Nanobody variants against a DUF4258 domain-containing protein

The site on this DUF4258 domain-containing protein from Cyanophyceae posed a problem of mixed chemistry. Its helices and loops placed hydrocarbon side chains among amides and charged groups, so a binder had to cover nonpolar surface while leaving polar atoms either paired or in water.

Target sequence: MSKVDFIISNHAAIEINRRNIRIEDIQQVLNSPQQIISARPGRKIYQSIVDMGGKQYLLRLIVDEENPPVLVTVYRTSKVQKYWR

Starting nanobody (VHH): EVQLVESGGGLVQPGGSLRLSCAASGFTDDYLLMSWVRQAPGKGLEWVATINNTGSSTSYVDSVQGRFTISRDNAKKSLYLQMNSLRAEDTAVYYCARSYISGATGGDPGAYRGQGTLVTVSS

Predicted complex (target, then binder):
């Protein structure tokens, strides 16, 4: 069974805290993304709809496909249909 | 560069408690998400818990939920793992790790972890 681990960039860690994003939500999206979208060669967007404080958001995680992969930044948006594929 | 030194391991009976510490040293105070991982004898590494920069968010592997508490003191650049209701299955070398997040299955943080501290839970 392959194991999945991620390096968290300094910027991503700051954004997780600043935006009050739960670690469990980050882990859930990294492990079981509802969608993975190619942003460019070597960069993917892992995204899922998550409940945050009783409201639905699209949580978008920008991942560089290094070894191990690196979480570059995160954000959430209520504009789900703008980004949903 | 951040260096991590774990301590507080030892021999304890089932049902007992231990508190592990991880001292971080190095250049910067802006260190990031911190985790505990463990390796039982003859087994692979298992992710145990993660805490965010401020301590406001934590996550635990199911097998320790409700028994272990991760915490941090940023002024002392220290990470802690309070382990209560210890069981034989908790016997492992415990490592702290920086700049690392694992999913539901753990991985080896490599150069991002310390040397470890041994916890033995036995009668």
């Amino acid at each position: 069974m392959s194991k999945v681990d991620f390096i968290i960039s300094n910027h991503a860690a700051i954004e997780i805290n600043r935006r009050n994003i739960r670690i469990e939500d980050i882990q859930q999206v990294l492990n079981s993304p509802q969608q993975i979208i190619s942003a460019r060669p070597g960069r993917k967007i892992y995204q899922s709809i998550v409940d945050m404080g009783g409201k639905q958001y699209l949580l978008r995680l920008i991942v560089d496909e290094e070894n191990p992969p690196v979480l570059v930044t995160v954000y959430r948006t209520s504009k789900v249909q703008k980004y949903w594929r | 560069e951040v260096q991590l030194v774990e301590s507080g391991g030892g021999l304890v009976q089932p049902g007992g408690s231990l508190r592990l510490s991880c001292a971080a040293s190095g250049f910067t105070d802006d260190y990031l998400l911190m985790s505990w991982v463990r390796q039982a004898p003859g087994k692979g590494l298992e992710w145990v818990a993660t805490i965010n920069n401020t301590g406001s968010s934590t996550s635990y592997v199911d097998s320790v939920q409700g028994r272990f508490t991760i915490s941090r003191d940023n002024a002392k650049k220290s990470l802690y793992l309070q382990m209560n209701s210890l069981r034989a299955e908790d016997t492992a070398v415990y490592y702290c790790a920086r700049s690392y997040i694992s999913g539901a299955t753990g991985g080896d943080p490599g150069a991002y972890r310390g040397q470890g501290t041994l916890v033995t839970v036995s009668s």

None of these binders was made or assayed; all structures and binding effects were predicted. Numbering is sequential along each chain and follows no antibody scheme. Each variant was built on the running best, initially the starting nanobody.

1. T105V was predicted to impair binding. This CDR3 threonine had grazed target S2, K3 and V4, whereas valine brushed only K3. Nearby, binder I101 lost its packing against target F6, and binder G103 its backbone hydrogen bond to target V4. Replacing a hydroxyl with a methyl group may have shifted the loop.

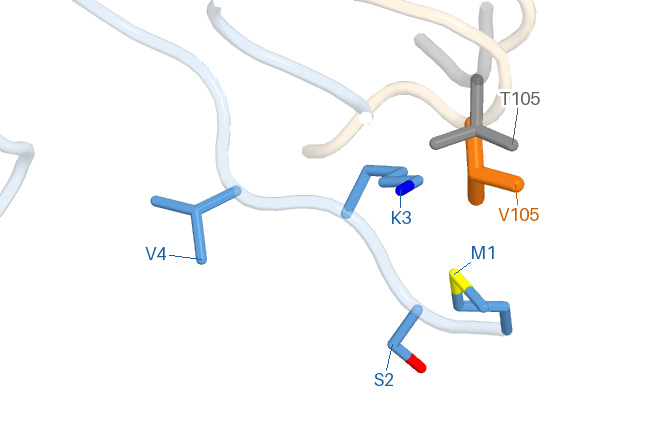
T105V beside target S2, K3 and V4, with the old side chain gray, the new one orange and target residues blue. The close-ups each come from a single predicted structure, whose polar contacts are dashed; the text goes by what most predictions agree on, which may be fewer bonds.

2. Y100R was strongly disfavored by the calculation. The CDR3 tyrosine had rested against target D5, and with arginine no reliable binding arrangement emerged. Although arginine can pair with aspartate, its charge apparently could not replace the aromatic ring.

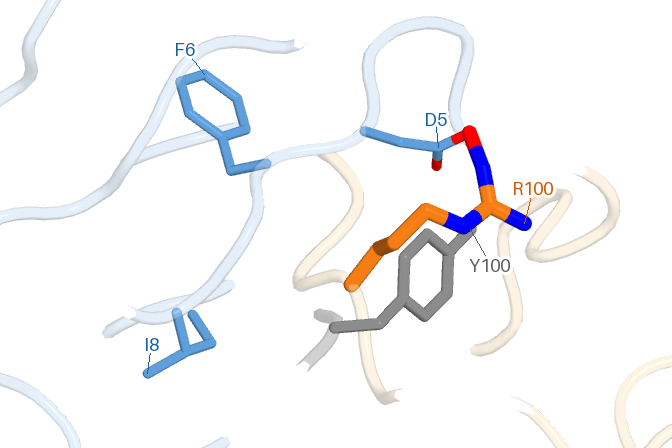
Y100R with target D5, F6 and I8.

3. With S59H, predicted binding was greatly reduced. Serine in CDR2 had fitted against target I23 and E24 and hydrogen-bonded to Q27. The variant could not be placed with confidence, perhaps because an imidazole ring was too bulky so close to the helix.

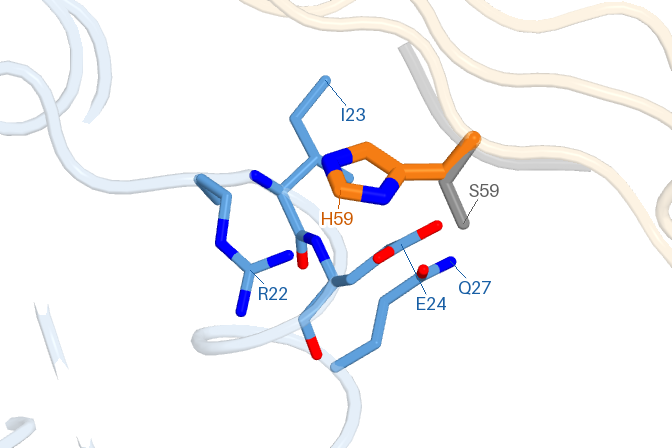
S59H laid onto the earlier pose, near target I23, E24 and Q27.

4. L33N was far inferior by the score. The CDR1 leucine had made a hydrophobic contact with target I8, and asparagine left the complex poorly defined. The side chains are similar in size, so the likely cost was setting a polar amide against hydrocarbon.

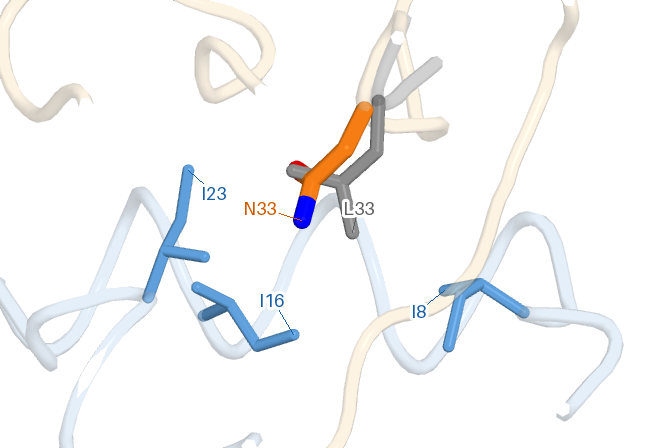
L33N superimposed on the earlier pose, with target I8, I16 and I23.

5. S99M + T105F was predicted to destabilize the complex severely. In CDR3, S99 had shared a backbone hydrogen bond with target I8, while T105 skimmed the target's N-terminus. No dependable pose remained. Either larger side chain might have disturbed the loop, but their effects could not be separated.

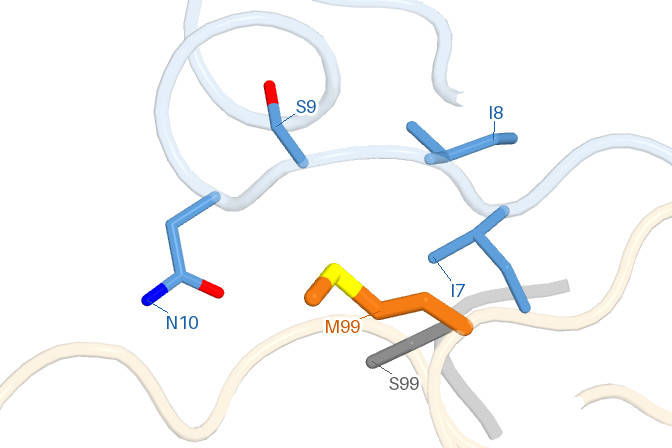
S99M among target I7, I8, S9 and N10.

6. The calculation heavily disfavored N52D + D108N. N52 in CDR2 had lain against target I23, and D108 in CDR3 had only brushed target D5. The variant's placement was uncertain. A carboxylate beside isoleucine could be costly to desolvate, though neither edit was examined alone.

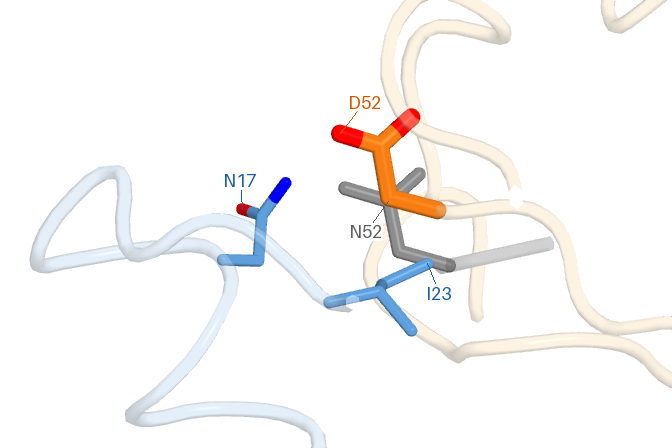
N52D with target N17 and I23.

7. S59R sharply reduced predicted binding. Serine's fit against target I23, E24 and Q27 gave way to an unresolved interface. As with histidine, the result suggested that this CDR2 position had little room for a large side chain, even one able to form hydrogen bonds.

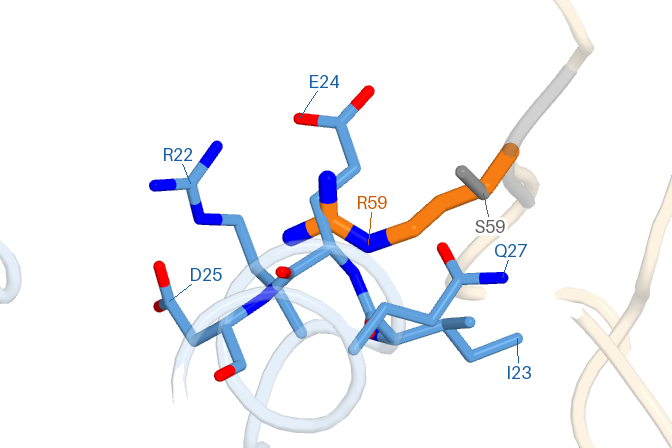
S59R laid onto the earlier pose, beside target I23, E24 and Q27.

8. I101S was predicted to impair binding severely. The CDR3 isoleucine had nestled among target F6, I8, I26 and Q27, with its backbone hydrogen-bonded to that of F6. Serine yielded no convincing pose, probably because it was too small and polar to fill this largely hydrophobic space.

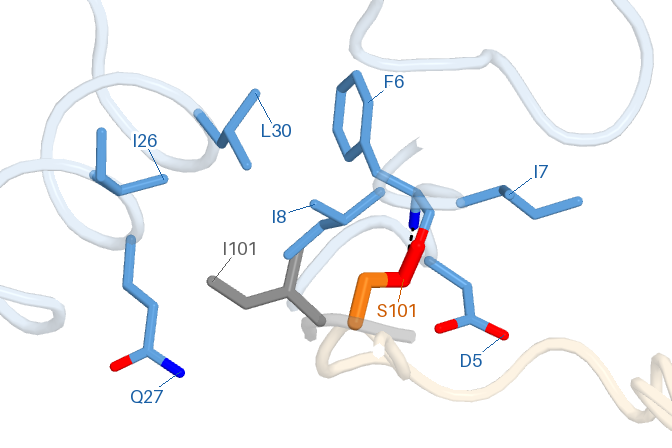
I101S amid target F6, I8, I26 and Q27.

9. N53G was predicted to improve binding and became the running best. The CDR2 asparagine had made only glancing contact with target A13, I14 and N17. Glycine hydrogen-bonded to N17 through its backbone, while binder T54 lost its bond to that residue. Binder Y31 also gained a hydrogen bond to target N10 and packing against N10 and I14. Removing the side chain may have let both loops settle against the helix.

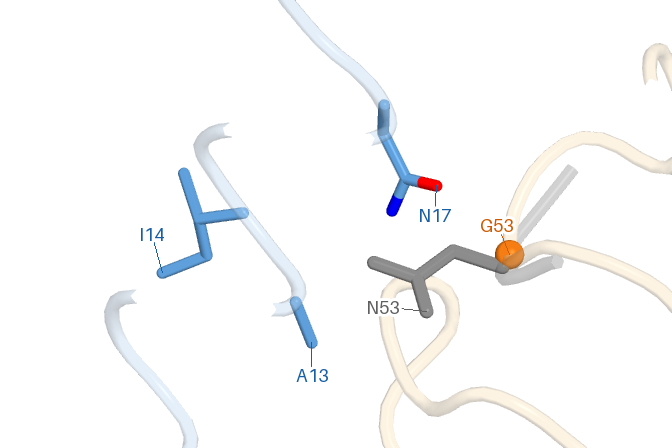
N53G facing target A13, I14 and N17.

10. L33I left predicted binding essentially unchanged and was not kept. In the running best, leucine only grazed target I8 and I16, whereas isoleucine packed against I8. The closer contact brought no clear benefit, suggesting that either hydrophobic isomer could serve here.

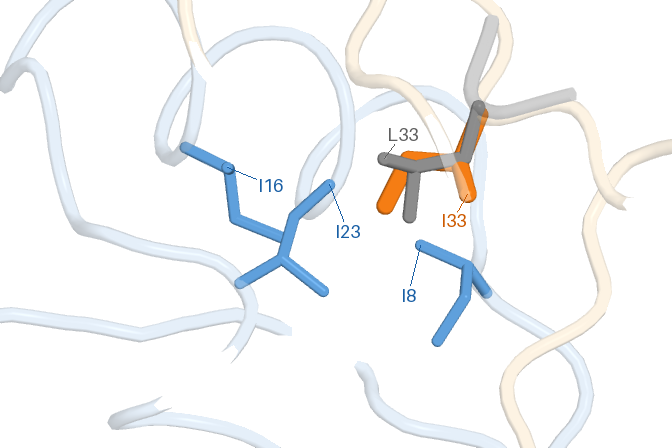
L33I with target I8, I16 and I23.

11. I101L was favored by the calculation and carried forward. Leucine retained the backbone bond to target F6 and the packing against I8, I26 and Q27. It no longer packed against F6, however, and binder D108 lost a backbone hydrogen bond to target D5. Leucine's shape may have fitted more comfortably, but the contacts did not explain the gain.

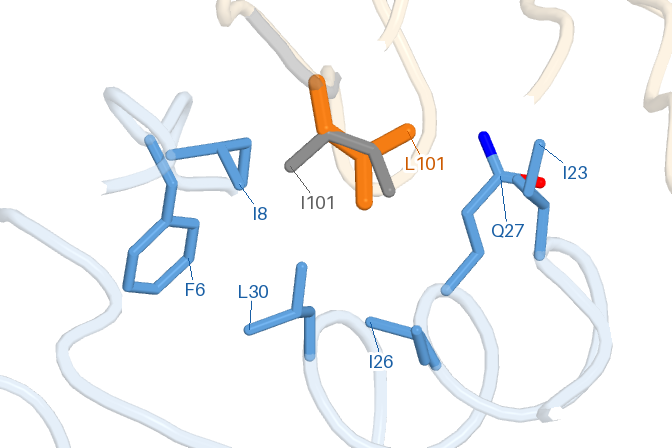
I101L among target F6, I8, I26 and Q27.

12. For L101E + Y112K, predicted binding was much reduced. Both edits put charges into CDR3, where leucine had met target I8, I26 and Q27 and tyrosine had covered target I7. No trustworthy arrangement was found. Charge probably suited these surfaces poorly, although each edit's share was unknown.

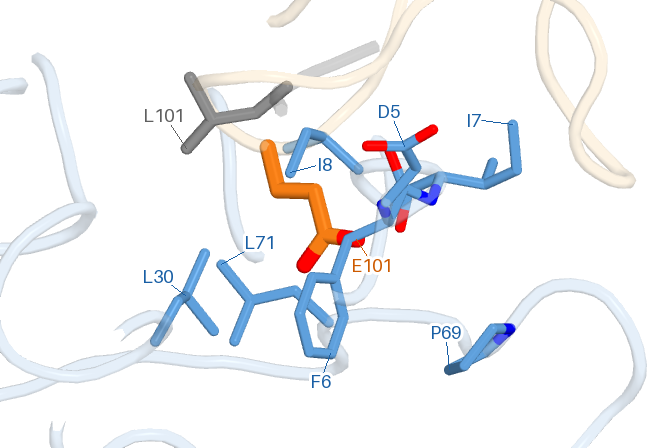
L101E superimposed on the earlier pose, near target F6, I7, I8 and L30.

13. Y100S was predicted to destabilize the complex greatly. In the running best, tyrosine both lay against target D5 and hydrogen-bonded to it; with serine, the binder had no well-defined placement. Together with the arginine variant, this suggested a need for the ring's flat surface and reach.

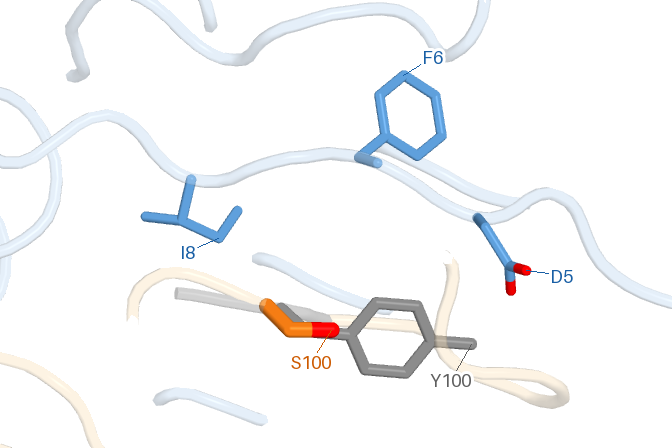
Y100S beside target D5, F6 and I8.

14. Y112D was inferior by the score. Tyrosine had leaned on target I7, whereas aspartate made no lasting contact with the target. Binder D108 regained its backbone hydrogen bond to target D5, which apparently did not offset the lost hydrophobic packing.

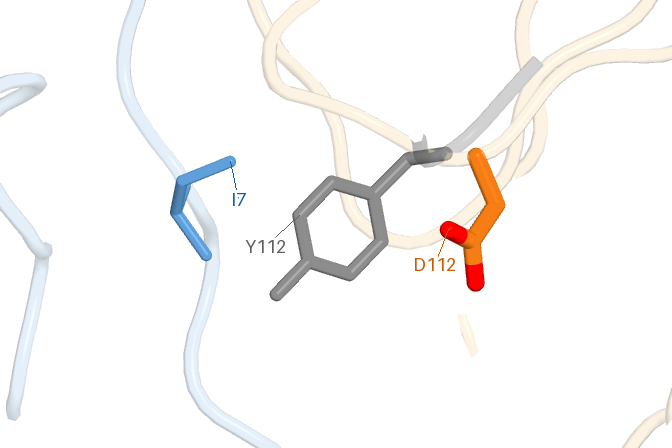
Y112D with target I7.

15. Predicted binding was about the same with S102N, so the running best stood. The CDR3 serine had hydrogen-bonded to target D5 and, through its backbone, to Q27. Asparagine bonded to Q27, while the backbone of binder G103 picked up D5. This may have been an even exchange of polar interactions.

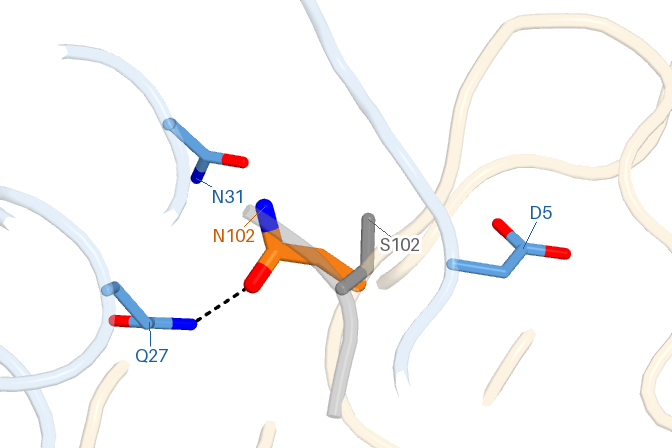
S102N near target D5, Q27 and N31.

16. L101V + Y112I was strongly disfavored by the calculation. Valine lost leucine's contacts with target F6, I8, I26 and Q27 and merely brushed N10, while isoleucine failed to hold target I7. Binder S102 lost its hydrogen bonds, and binder T54 its packing against target N17. New contacts joined binder L33 to target I23 and binder S99 to target I8. The whole interface seemed to have shifted, though neither edit alone could be blamed.

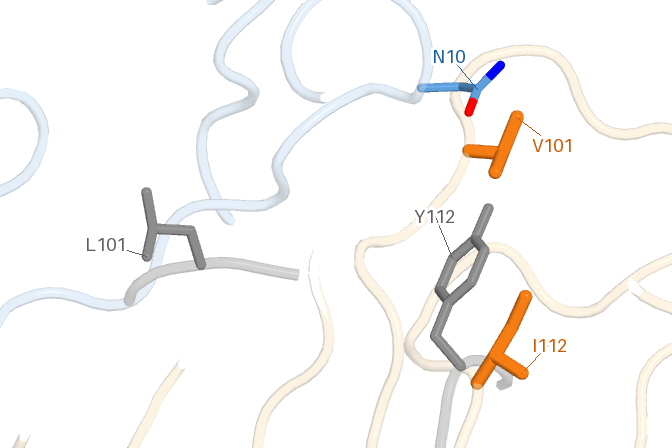
L101V + Y112I and target N10, with the old binder laid onto the new pose.

17. S102G + T105N was predicted to stabilize the complex, and both edits joined the running best. Glycine gave up serine's hydrogen bonds to target D5 and Q27 and only skimmed V4 and D5. Asparagine, like threonine, lightly touched target K3, and binder L101 lost its packing against target I26. These contacts did not account for the gain; the pair may have eased the conformation of CDR3.

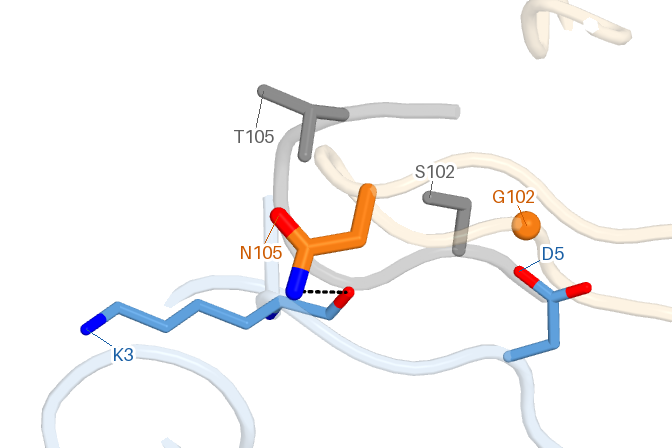
S102G + T105N with target K3 and D5.

18. N105E made no appreciable difference to predicted binding and was not retained. Where asparagine had grazed target K3, glutamate packed against it and formed a hydrogen bond between their backbones. At this edge of the site, competition from water may have limited the value of such contacts.

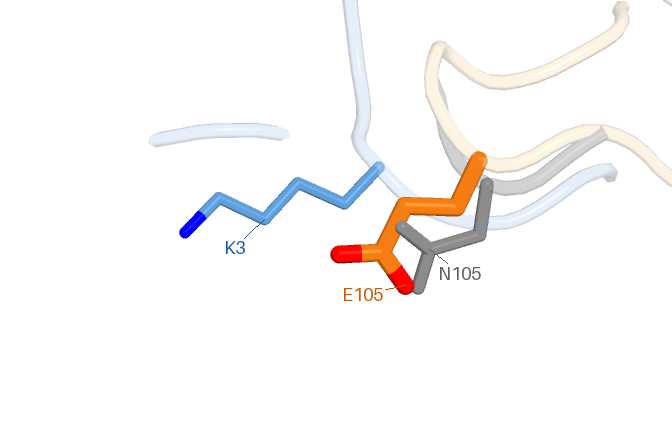
N105E beside target K3.

The best design overall carried N53G + I101L + S102G + T105N. It was far superior to the start by the score, and its interface was predicted with confidence.

Final sequence: EVQLVESGGGLVQPGGSLRLSCAASGFTDDYLLMSWVRQAPGKGLEWVATINGTGSSTSYVDSVQGRFTISRDNAKKSLYLQMNSLRAEDTAVYYCARSYLGGANGGDPGAYRGQGTLVTVSS

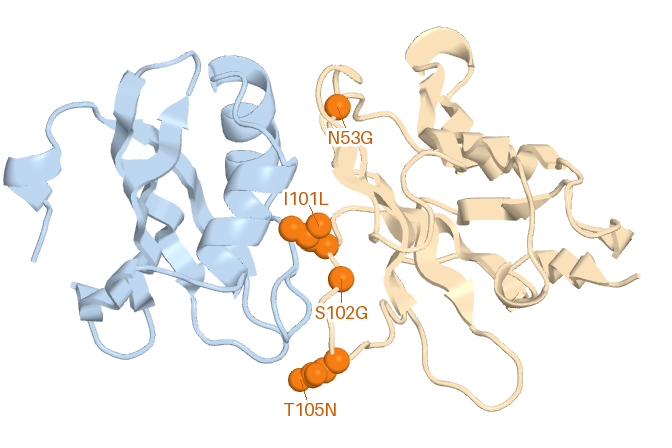
The final complex, with the target pale blue, the binder pale orange and side chains that differ from the start as orange spheres.

Against this target, the predictions favored a CDR3 whose backbone at positions 99 and 101 paired with target I8 and F6. They preferred a substantial hydrophobic side chain at binder 101, leucine ahead of isoleucine, with tyrosines at 100 and 112 covering target D5 and I7. In CDR1 and CDR2, they favored leucine or isoleucine at 33, a small serine at 59 beside target I23 and Q27, and glycine at 53, which came with binder Y31 engaging target N10 and I14. Glycine at binder 102 and asparagine at 105 were favored as a pair, and glutamate served about as well at 105.

The calculation disfavored bulk at binder 59, polar replacements at 33 and 101, loss of the tyrosine at 100 or 112, and valine at 105. Added contacts alone did not reliably improve predicted binding.